# Nanobody replacements against a DUF1735 domain-containing protein

The target is a DUF1735 domain-containing protein: MKTWLYLPLLLLAVVFSSCTKNYNEVIPNKTIFYDVSTTTWKLDNQGVYYVQFDVPELDQNSSQLDGVVVSVARQQNGGYNLFELLPEVFNNEYYNVIHQAGTLLVELRGPNGTQAQKPTVNMRFKIVIIPANNAS

The starting nanobody, numbered sequentially like the target: QVQLVESGGGLVQPGGSLRLSCAASGSISNMRIMGWYRQAPGEQRESVASMLMDGSTYYADSVKGRFTISRDNAKNTVALQMNSLKPEDTAVYYCHASRQGNGKDYDYWGQGTQVTVSS

Here is the predicted structure of the unmutated complex.
């Protein structure tokens, strides 16, 4: 065989080797931020402070199957650097997360059924939606 | 936008029962609070009963044990079962829904339904 005939075959072999990558379908996690001013917090008639987010990324299927991880950064020196996982106890007050299709709430409750105190600093909430399949 | 329409009000004798219903024109599943307020003539509107999204309930002390709130997200309805009615329960009853969306408050009110407890 003439050596110049091997160049197209060699290029074709390289292309085929590149095309044999193992594809795993990876659905990336979704990260969503919500910035909350101190004036955004609403007090209900049960003494609970709350904020509620519209989260269209959290549809009916995602709400039932996906993992949801929420963390909060309290503004310090004009920035948001320290993230704390929710739910948490912070200054003897209870932060809890509730979600369903299209919506996510952060509730703030005082100890022993006492009224919560309004947050005095701006906060950044980080919501991570972790795609999952039903394996049950 | 959600519209709320009450029904089931009327005249009832003391010790009687009524069931109020509130039909919503849209989904109520994302409402943080659904509930009932009432207003007697010359009085301030007061919260009677409410249900949070998680199903936890609040009742005014004056109605606790006599009234039961329920919520059906599939039918977009909220109901108030009122038992052992007293003349003091006479008022216009309003359906209320509240949610927040990214720093914006949404409050929806029905037109009200009259409840009269009289012999």
């Amino acid at each position: 065989m003439k050596t110049w005939l091997y160049l197209p075959l060699l290029l074709l072999a390289v292309v085929f080797s590149s095309c044999t990558k193992n594809y795993n379908e990876v659905i990336p996690n979704k990260t969503i931020f919500y910035d909350v001013s101190t004036t955004t917090w609403k007090l209900d008639n049960q003494g609970v402070y709350y904020v509620q987010f519209d989260v269209p990324e959290l549809d009916q299927n995602s709400s039932q199957l996906d993992g949801v991880v929420v963390s909060v950064a309290r503004q310090q020196n004009g920035g948001y650097n320290l993230f704390e996982l929710l739910p948490e106890v912070f200054n003897n007050e209870y932060y809890n997360v509730i979600h369903q299709a299209g919506t996510l709430l952060v509730e703030l409750r005082g100890p022993n059924g006492t009224q919560a105190q309004k947050p005095t600093v701006n906060m950044r909430f980080k919501i991570v939606i972790i795609p999952a399949n039903n394996a049950s | 936008q959600v519209q709320l329409v009450e029904s089931g009000g009327g005249l009832v004798q003391p010790g009687g029962s009524l069931r109020l219903s509130c039909a919503a024109s849209g989904s109520i599943s994302n409402m943080r609070i659904m509930g009932w307020y009432r207003q007697a003539p010359g009085e301030q509107r007061e919260s009677v009963a409410s249900m949070l999204m998680d199903g936890s309930t609040y009742y005014a002390d004056s109605v606790k044990g006599r009234f039961t709130i329920s919520r059906d997200n599939a039918k977009n309805t909220v109901a108030l079962q009122m038992n052992s009615l007293k003349p003091e329960d006479t008022a216009v009853y309003y359906c209320h829904a509240s949610r927040q969306g990214n720093g914006k408050d949404y409050d929806y009110w029905g037109q009200g339904t009259q409840v009269t407890v009289s012999s």

All structures and binding outcomes here come from computation, not experiment.

## The CDR loops at target Lys42, Asn45 and Gln52

Round 1 tries D105S/D107T in CDR3. Binder Asp105 rests against target Lys42, while binder Asp107 has no lasting contact. The model expects binding to fall sharply, and cannot place the variant reliably. Removing both acids may weaken attraction to the lysine, but their effects can't be separated. The starting design remains the reference.

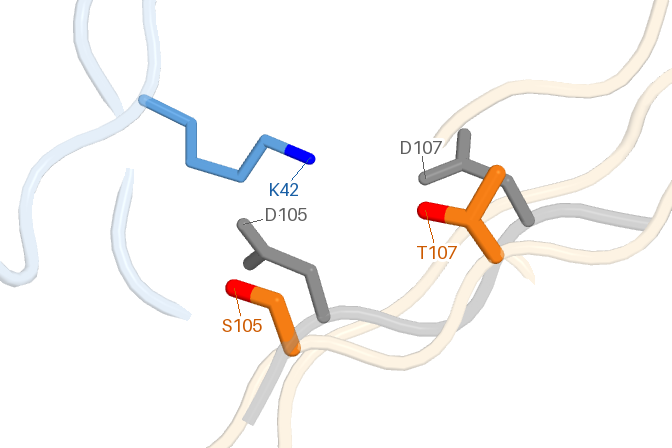
D105S/D107T near target Lys42, with old side chains gray, new ones orange and target residues blue. The close-ups each come from a single predicted structure, whose polar contacts are dashed; a bond that most other predictions lack is treated as absent in the text.

Round 2 tries N30R/Q100L. Binder Asn30 in CDR1 lies against target Thr103 and makes a backbone hydrogen bond to target Gln52. Binder Gln100 in CDR3 hydrogen-bonds to the backbone of target Thr40 and Gln52. Afterward, the binder is predicted to bind far more loosely, with no dependable placement. Leucine can't make glutamine's side-chain bonds, and arginine may fit poorly.

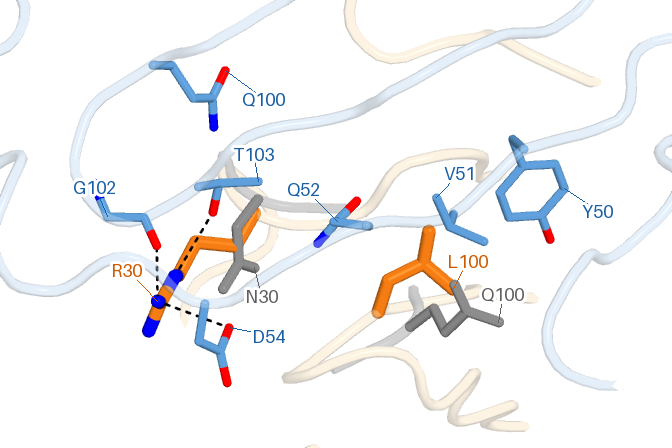
N30R/Q100L with target Tyr50, Gln52, Gln100 and Thr103.

Round 3 is S50N/G101P. Binder Ser50 in CDR2 grazes target Asn45, and binder Gly101 in CDR3 grazes target Gln52 and Asp54. The takeaway: predicted binding deteriorates badly. No clear complex emerges, perhaps because proline restricts the loop or asparagine crowds its neighbors.

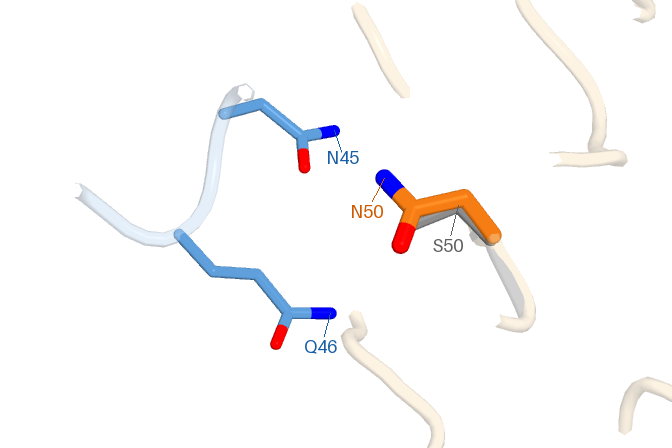
S50N, overlaid on the earlier pose, beside target Asn45 and Gln46.

## Around target Asp44, Tyr50 and Arg109

Round 4 tries R32Y/T57L. Binder Arg32 in CDR1 forms salt bridges with target Asp44 and Glu107 and lies over target Tyr50 and Leu105. Binder Thr57 in CDR2 only brushes target Gln46. Carrying both, the binder is predicted to be stronger than the reference, and takes its place.

Binder Tyr32 hydrogen-bonds to target Asp44 and sits against it, Tyr50 and Leu105, while binder Leu57 stays peripheral. Binder Asp54 and Ser56 pick up target Arg109, though binder Asn102 loses several contacts. A ring with a polar tip plausibly suits this mixed greasy and acidic patch, but neither replacement is tested alone.

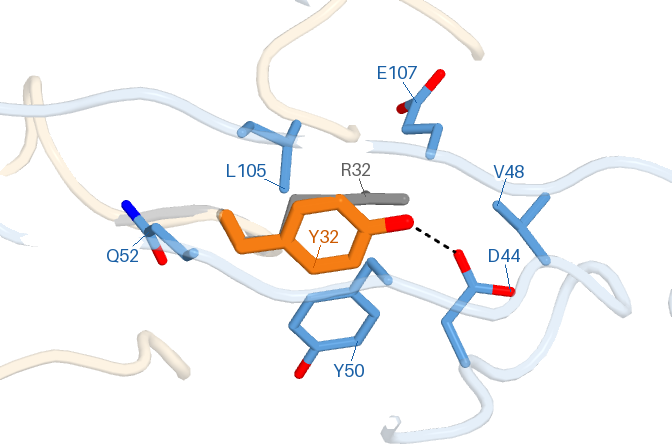
R32Y among target Asp44, Tyr50, Leu105 and Glu107.

Round 5 makes one CDR3 replacement, S98L, where the serine hydrogen-bonds to target Lys42. The model expects binding to hold about level, so the reference stays. Binder Leu98 just reaches target Tyr50. Binder Asp107 loses the salt bridge it had acquired with target Lys42, but binder Asp105 moves against that lysine and Asn102 recovers contacts, which may compensate.

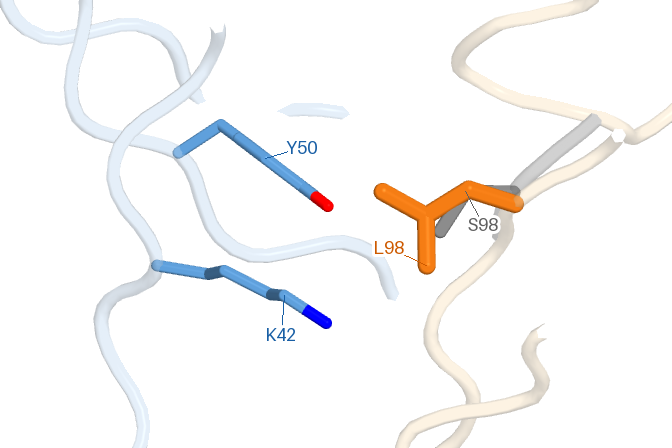
S98L near target Lys42 and Tyr50.

Round 6 is D54N/S56H/D107A. Binder Asp54 in CDR2 pairs with target Arg109 and touches target Ile98, though it sits near the like charge of target Glu107. Binder Ser56 hydrogen-bonds to target Arg109, and binder Asp107 pairs with target Lys42. The variant is expected to bind much more loosely, and its position is uncertain. Losing both salt bridges together could explain this, as could histidine's bulk.

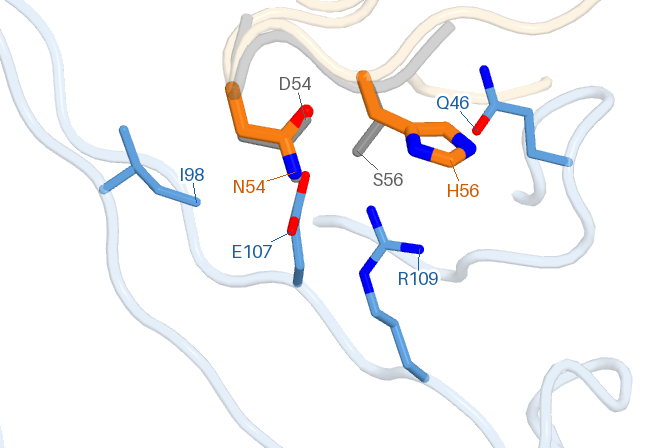
D54N/S56H, overlaid on the earlier pose, with target Gln46, Ile98, Glu107 and Arg109.

## CDR1 and CDR3 along the target's strands

Round 7 tries N30D alone, at the binder asparagine contacting target Gln52 and Thr103. Here predicted binding deteriorates steeply, leaving no trustworthy pose. Aspartate is nearly the same shape, so the likely trouble is the added charge or lost amide donor. Together with the arginine variant, this suggests a preference for a compact, neutral side chain.

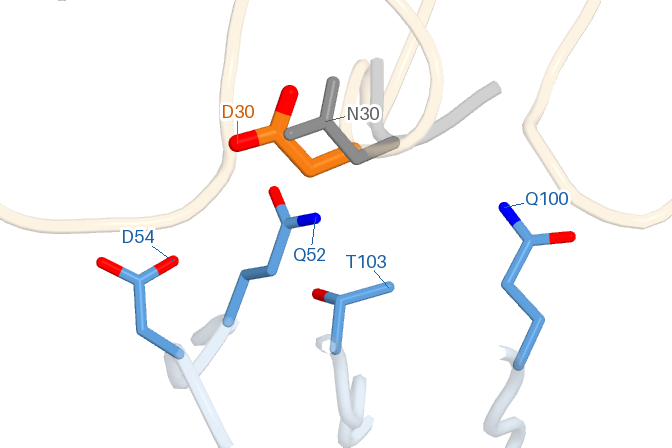
N30D, overlaid on the earlier pose, with target Gln52, Asp54, Gln100 and Thr103.

Round 8 is L57F/S98A. Binder Leu57 skims target Gln46, and binder Ser98 bonds to target Lys42. With these, the binder is computed to be far weaker than the reference, and the model can't settle on a complex. S98L gave up the same hydrogen bond at no evident cost, so the contacts don't explain this result.

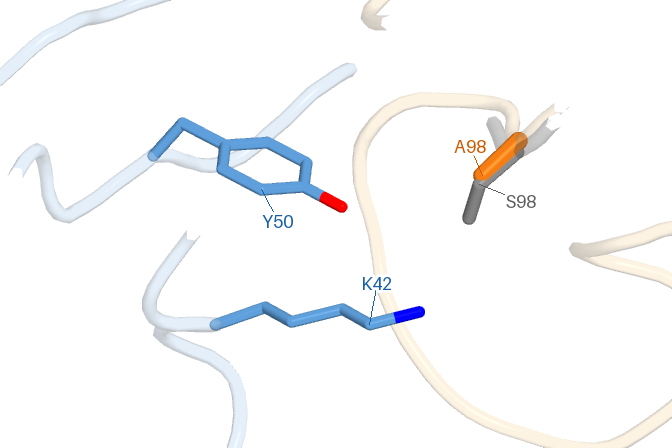
S98A, overlaid on the earlier pose, near target Lys42 and Tyr50.

Round 9 tries S29H in CDR1, where the binder serine makes a backbone hydrogen bond to target Gln100. The model expects binding to drop heavily and offers no reliable placement. Histidine has the same backbone groups, so its larger ring may crowd the contact or reshape the loop.

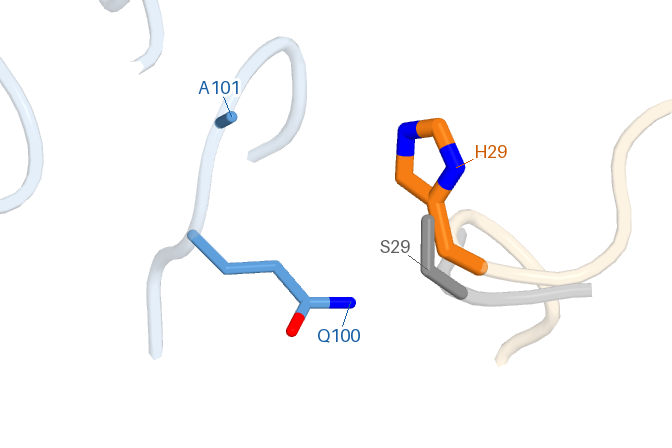
S29H, overlaid on the earlier pose, beside target Gln100 and Ala101.

Round 10 changes CDR3 with S98P/N102G/D107A. Binder Ser98 and Asp107 both engage target Lys42, and binder Asn102 makes a backbone hydrogen bond to target Asp54. The result is predicted to bind far more loosely, with its arrangement unresolved. Proline and glycine both alter backbone preferences, so the loop's shape may suffer along with the lysine contacts.

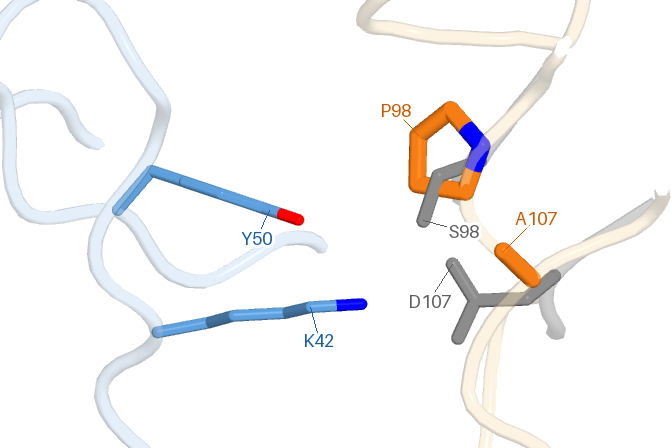
S98P/D107A, overlaid on the earlier pose, with target Lys42 and Tyr50.

Round 11 is Y32L/S56T/D107F. Binder Tyr32 covers target Asp44, Tyr50 and Leu105, binder Ser56 bonds to target Arg109, and binder Asp107 pairs with target Lys42. The predicted takeaway is a large loss of binding, without a credible pose. Leucine offers the target's aspartate no polar partner, but the other replacements could also be responsible.

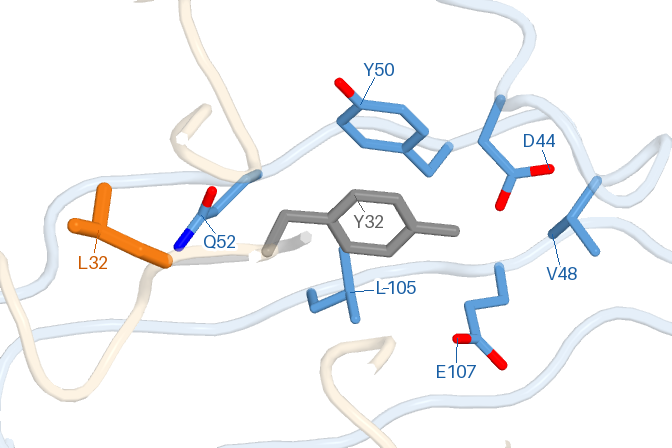
Y32L, overlaid on the earlier pose, among target Asp44, Tyr50, Leu105 and Glu107.

## CDR2 and the target's Asp44–Gln46 stretch

Round 12 tries S29F/D54S, replacing the binder serine beside target Gln100 and the binder aspartate paired with target Arg109. This variant is modelled as a much weaker binder than the reference, and can't be placed with confidence. A second ring at binder position 29 fits the crowding idea, although the missing acid may contribute.

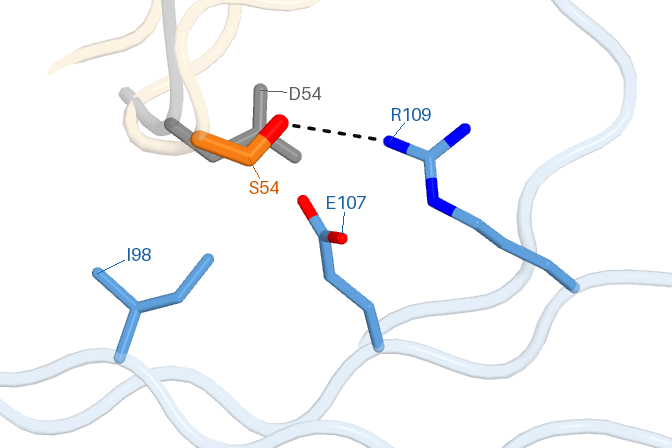
D54S with target Ile98, Glu107 and Arg109.

Round 13 is S50Q/G101H. Binder Ser50 now hydrogen-bonds to target Asn45, and binder Gly101 lightly touches target Gln52 and Asp54. The model expects binding to fall. Binder Gln50 hardly reaches target Asn45, while binder His101 gains a hydrogen bond and close contact with target Asp54. Those gains evidently aren't enough. As in round 3, one or both positions may favor their small original residue.

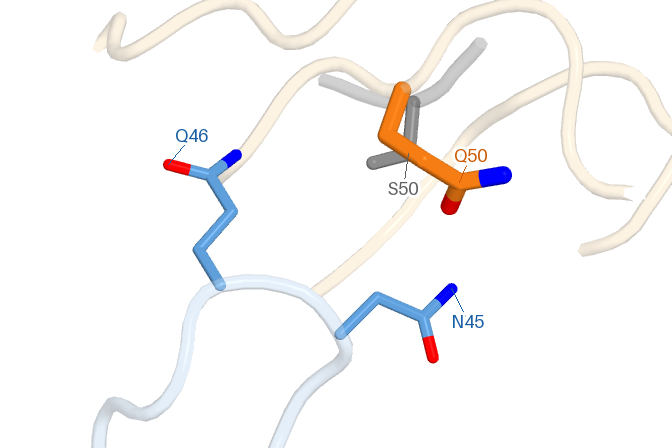
S50Q beside target Asn45 and Gln46.

Round 14 tries L57T/D107E, at the binder leucine skimming target Gln46 and the binder aspartate paired with target Lys42. It is expected to bind about as before, and the reference is kept. Binder Thr57 makes a backbone hydrogen bond to target Gln46. Binder Glu107 finds no steady partner, but binder Asp105 takes over the salt bridge. Restoring threonine at no net cost hints that tyrosine mattered more in round 4.

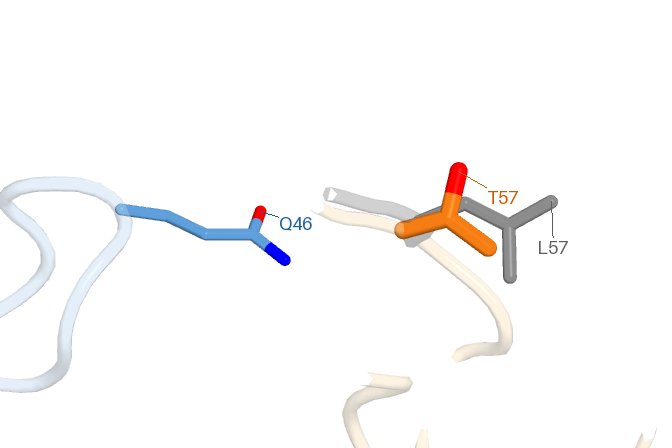
L57T beside target Gln46.

Round 15 is Y32R/M53S/D54N. Binder Tyr32 occupies the patch around target Asp44, binder Met53 in CDR2 lies on target Thr103 and Leu105, and binder Asp54 pairs with target Arg109. Predicted binding deteriorates. Binder Arg32 regains its salt bridges but sits close to the positive target Arg109, and binder Ser53 and Asn54 keep only faint contacts. Lost hydrophobic cover and charge repulsion are both plausible causes.

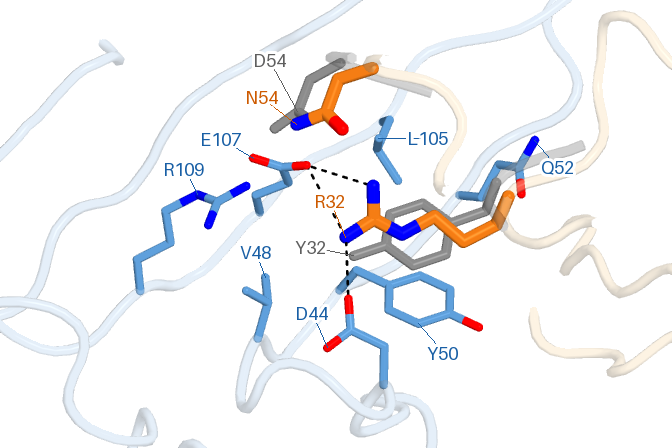
Y32R/D54N with target Asp44, Tyr50, Leu105, Glu107 and Arg109.

Round 16 tries I33L/D107E. Binder Ile33 in CDR1 grazes target Asp44 and Asn45, and binder Asp107 pairs with target Lys42. Carrying these, the binder is predicted to be stronger, and it becomes the reference. Binder Leu33 is just as marginal, binder Glu107 keeps the salt bridge, and binder Ser98 loses its hydrogen bond. The contacts don't account for the gain.

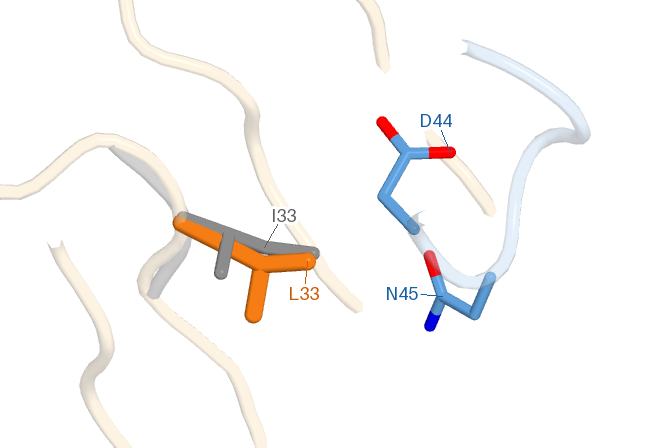
I33L near target Asp44 and Asn45.

Round 17 makes the single CDR2 replacement L52K, where the leucine rests against target Gln46. The model expects binding to rise, so this is carried forward. Binder Lys52 forms salt bridges with target Asp44 and Glu107, and binder Tyr32 adds a hydrogen bond to that glutamate. Pairing with both acids apparently outweighs the nearby positive charge of target Arg109, which binder Asp54 and Ser56 now release.

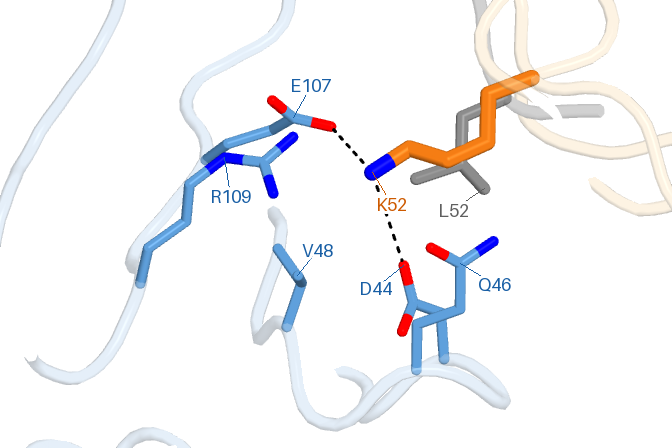
L52K with target Asp44, Gln46, Glu107 and Arg109.

Round 18 is L33E/L57Q/E107Q. Binder Leu33 and Leu57 brush target Asn45 and Gln46 respectively, and binder Glu107 pairs with target Lys42. Afterward, the binder is predicted to bind more tightly, making it the new reference. Binder Glu33 nestles against target Asn45, hydrogen-bonding to its side chain and backbone. Binder Gln57 stays peripheral and Gln107 has no steady contact, while binder Asp105 engages target Lys42 and Ser56 bonds to target Gln46. The glutamate is a plausible contributor, though it isn't isolated.

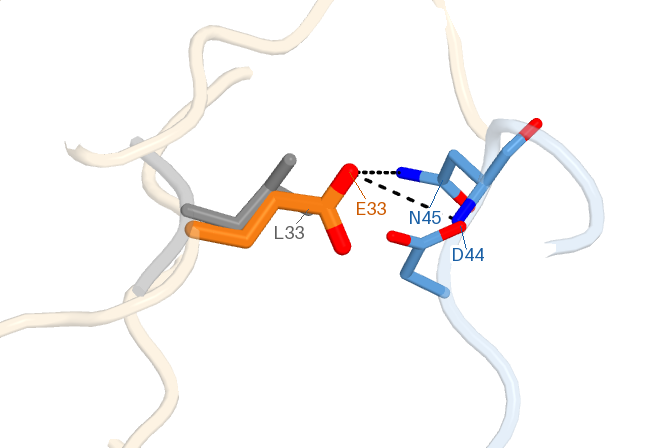
L33E beside target Asp44 and Asn45.

## The whole interface

The best design overall carries R32Y/I33E/L52K/T57Q/D107Q. It has a confidently modelled interface and is predicted to bind far better than the start.

Its sequence: QVQLVESGGGLVQPGGSLRLSCAASGSISNMYEMGWYRQAPGEQRESVASMKMDGSQYYADSVKGRFTISRDNAKNTVALQMNSLKPEDTAVYYCHASRQGNGKDYQYWGQGTQVTVSS

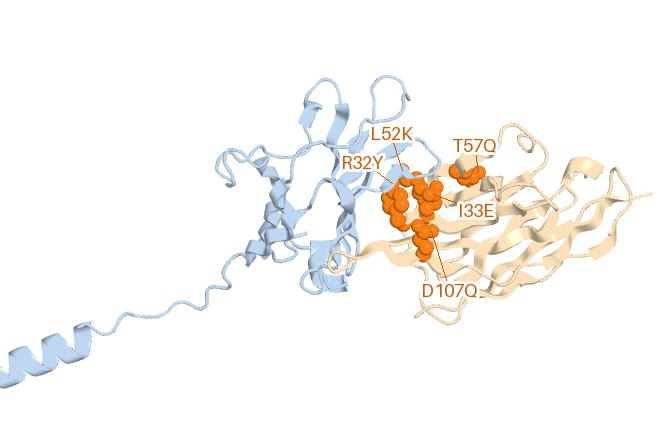
The final complex, target pale blue and binder pale orange, with side chains that differ from the start as orange spheres.

The predictions favor a lysine at binder position 52 to pair with target Asp44 and Glu107, the only gain traced to a single replacement. With less certainty, they favor Tyr32 and Met53 covering the patch of target Tyr50, Thr103 and Leu105, and Glu33 and Ser50 as hydrogen-bond partners for target Asn45.

They also favor keeping binder Ser29 small and Asn30 neutral, since histidine at the first or aspartate at the second is enough for a large predicted loss. Binder Gln100 supplies hydrogen bonds to the target backbone and looks worth preserving. Target Lys42 seems to want a nearby acid, which binder Asp105 can provide without one at 107.

Proline in CDR3, larger residues at binder positions 50 and 101, and loss of binder Asp54 all accompany weaker predicted binding. Each was tested only in combination, so treat them as cautions.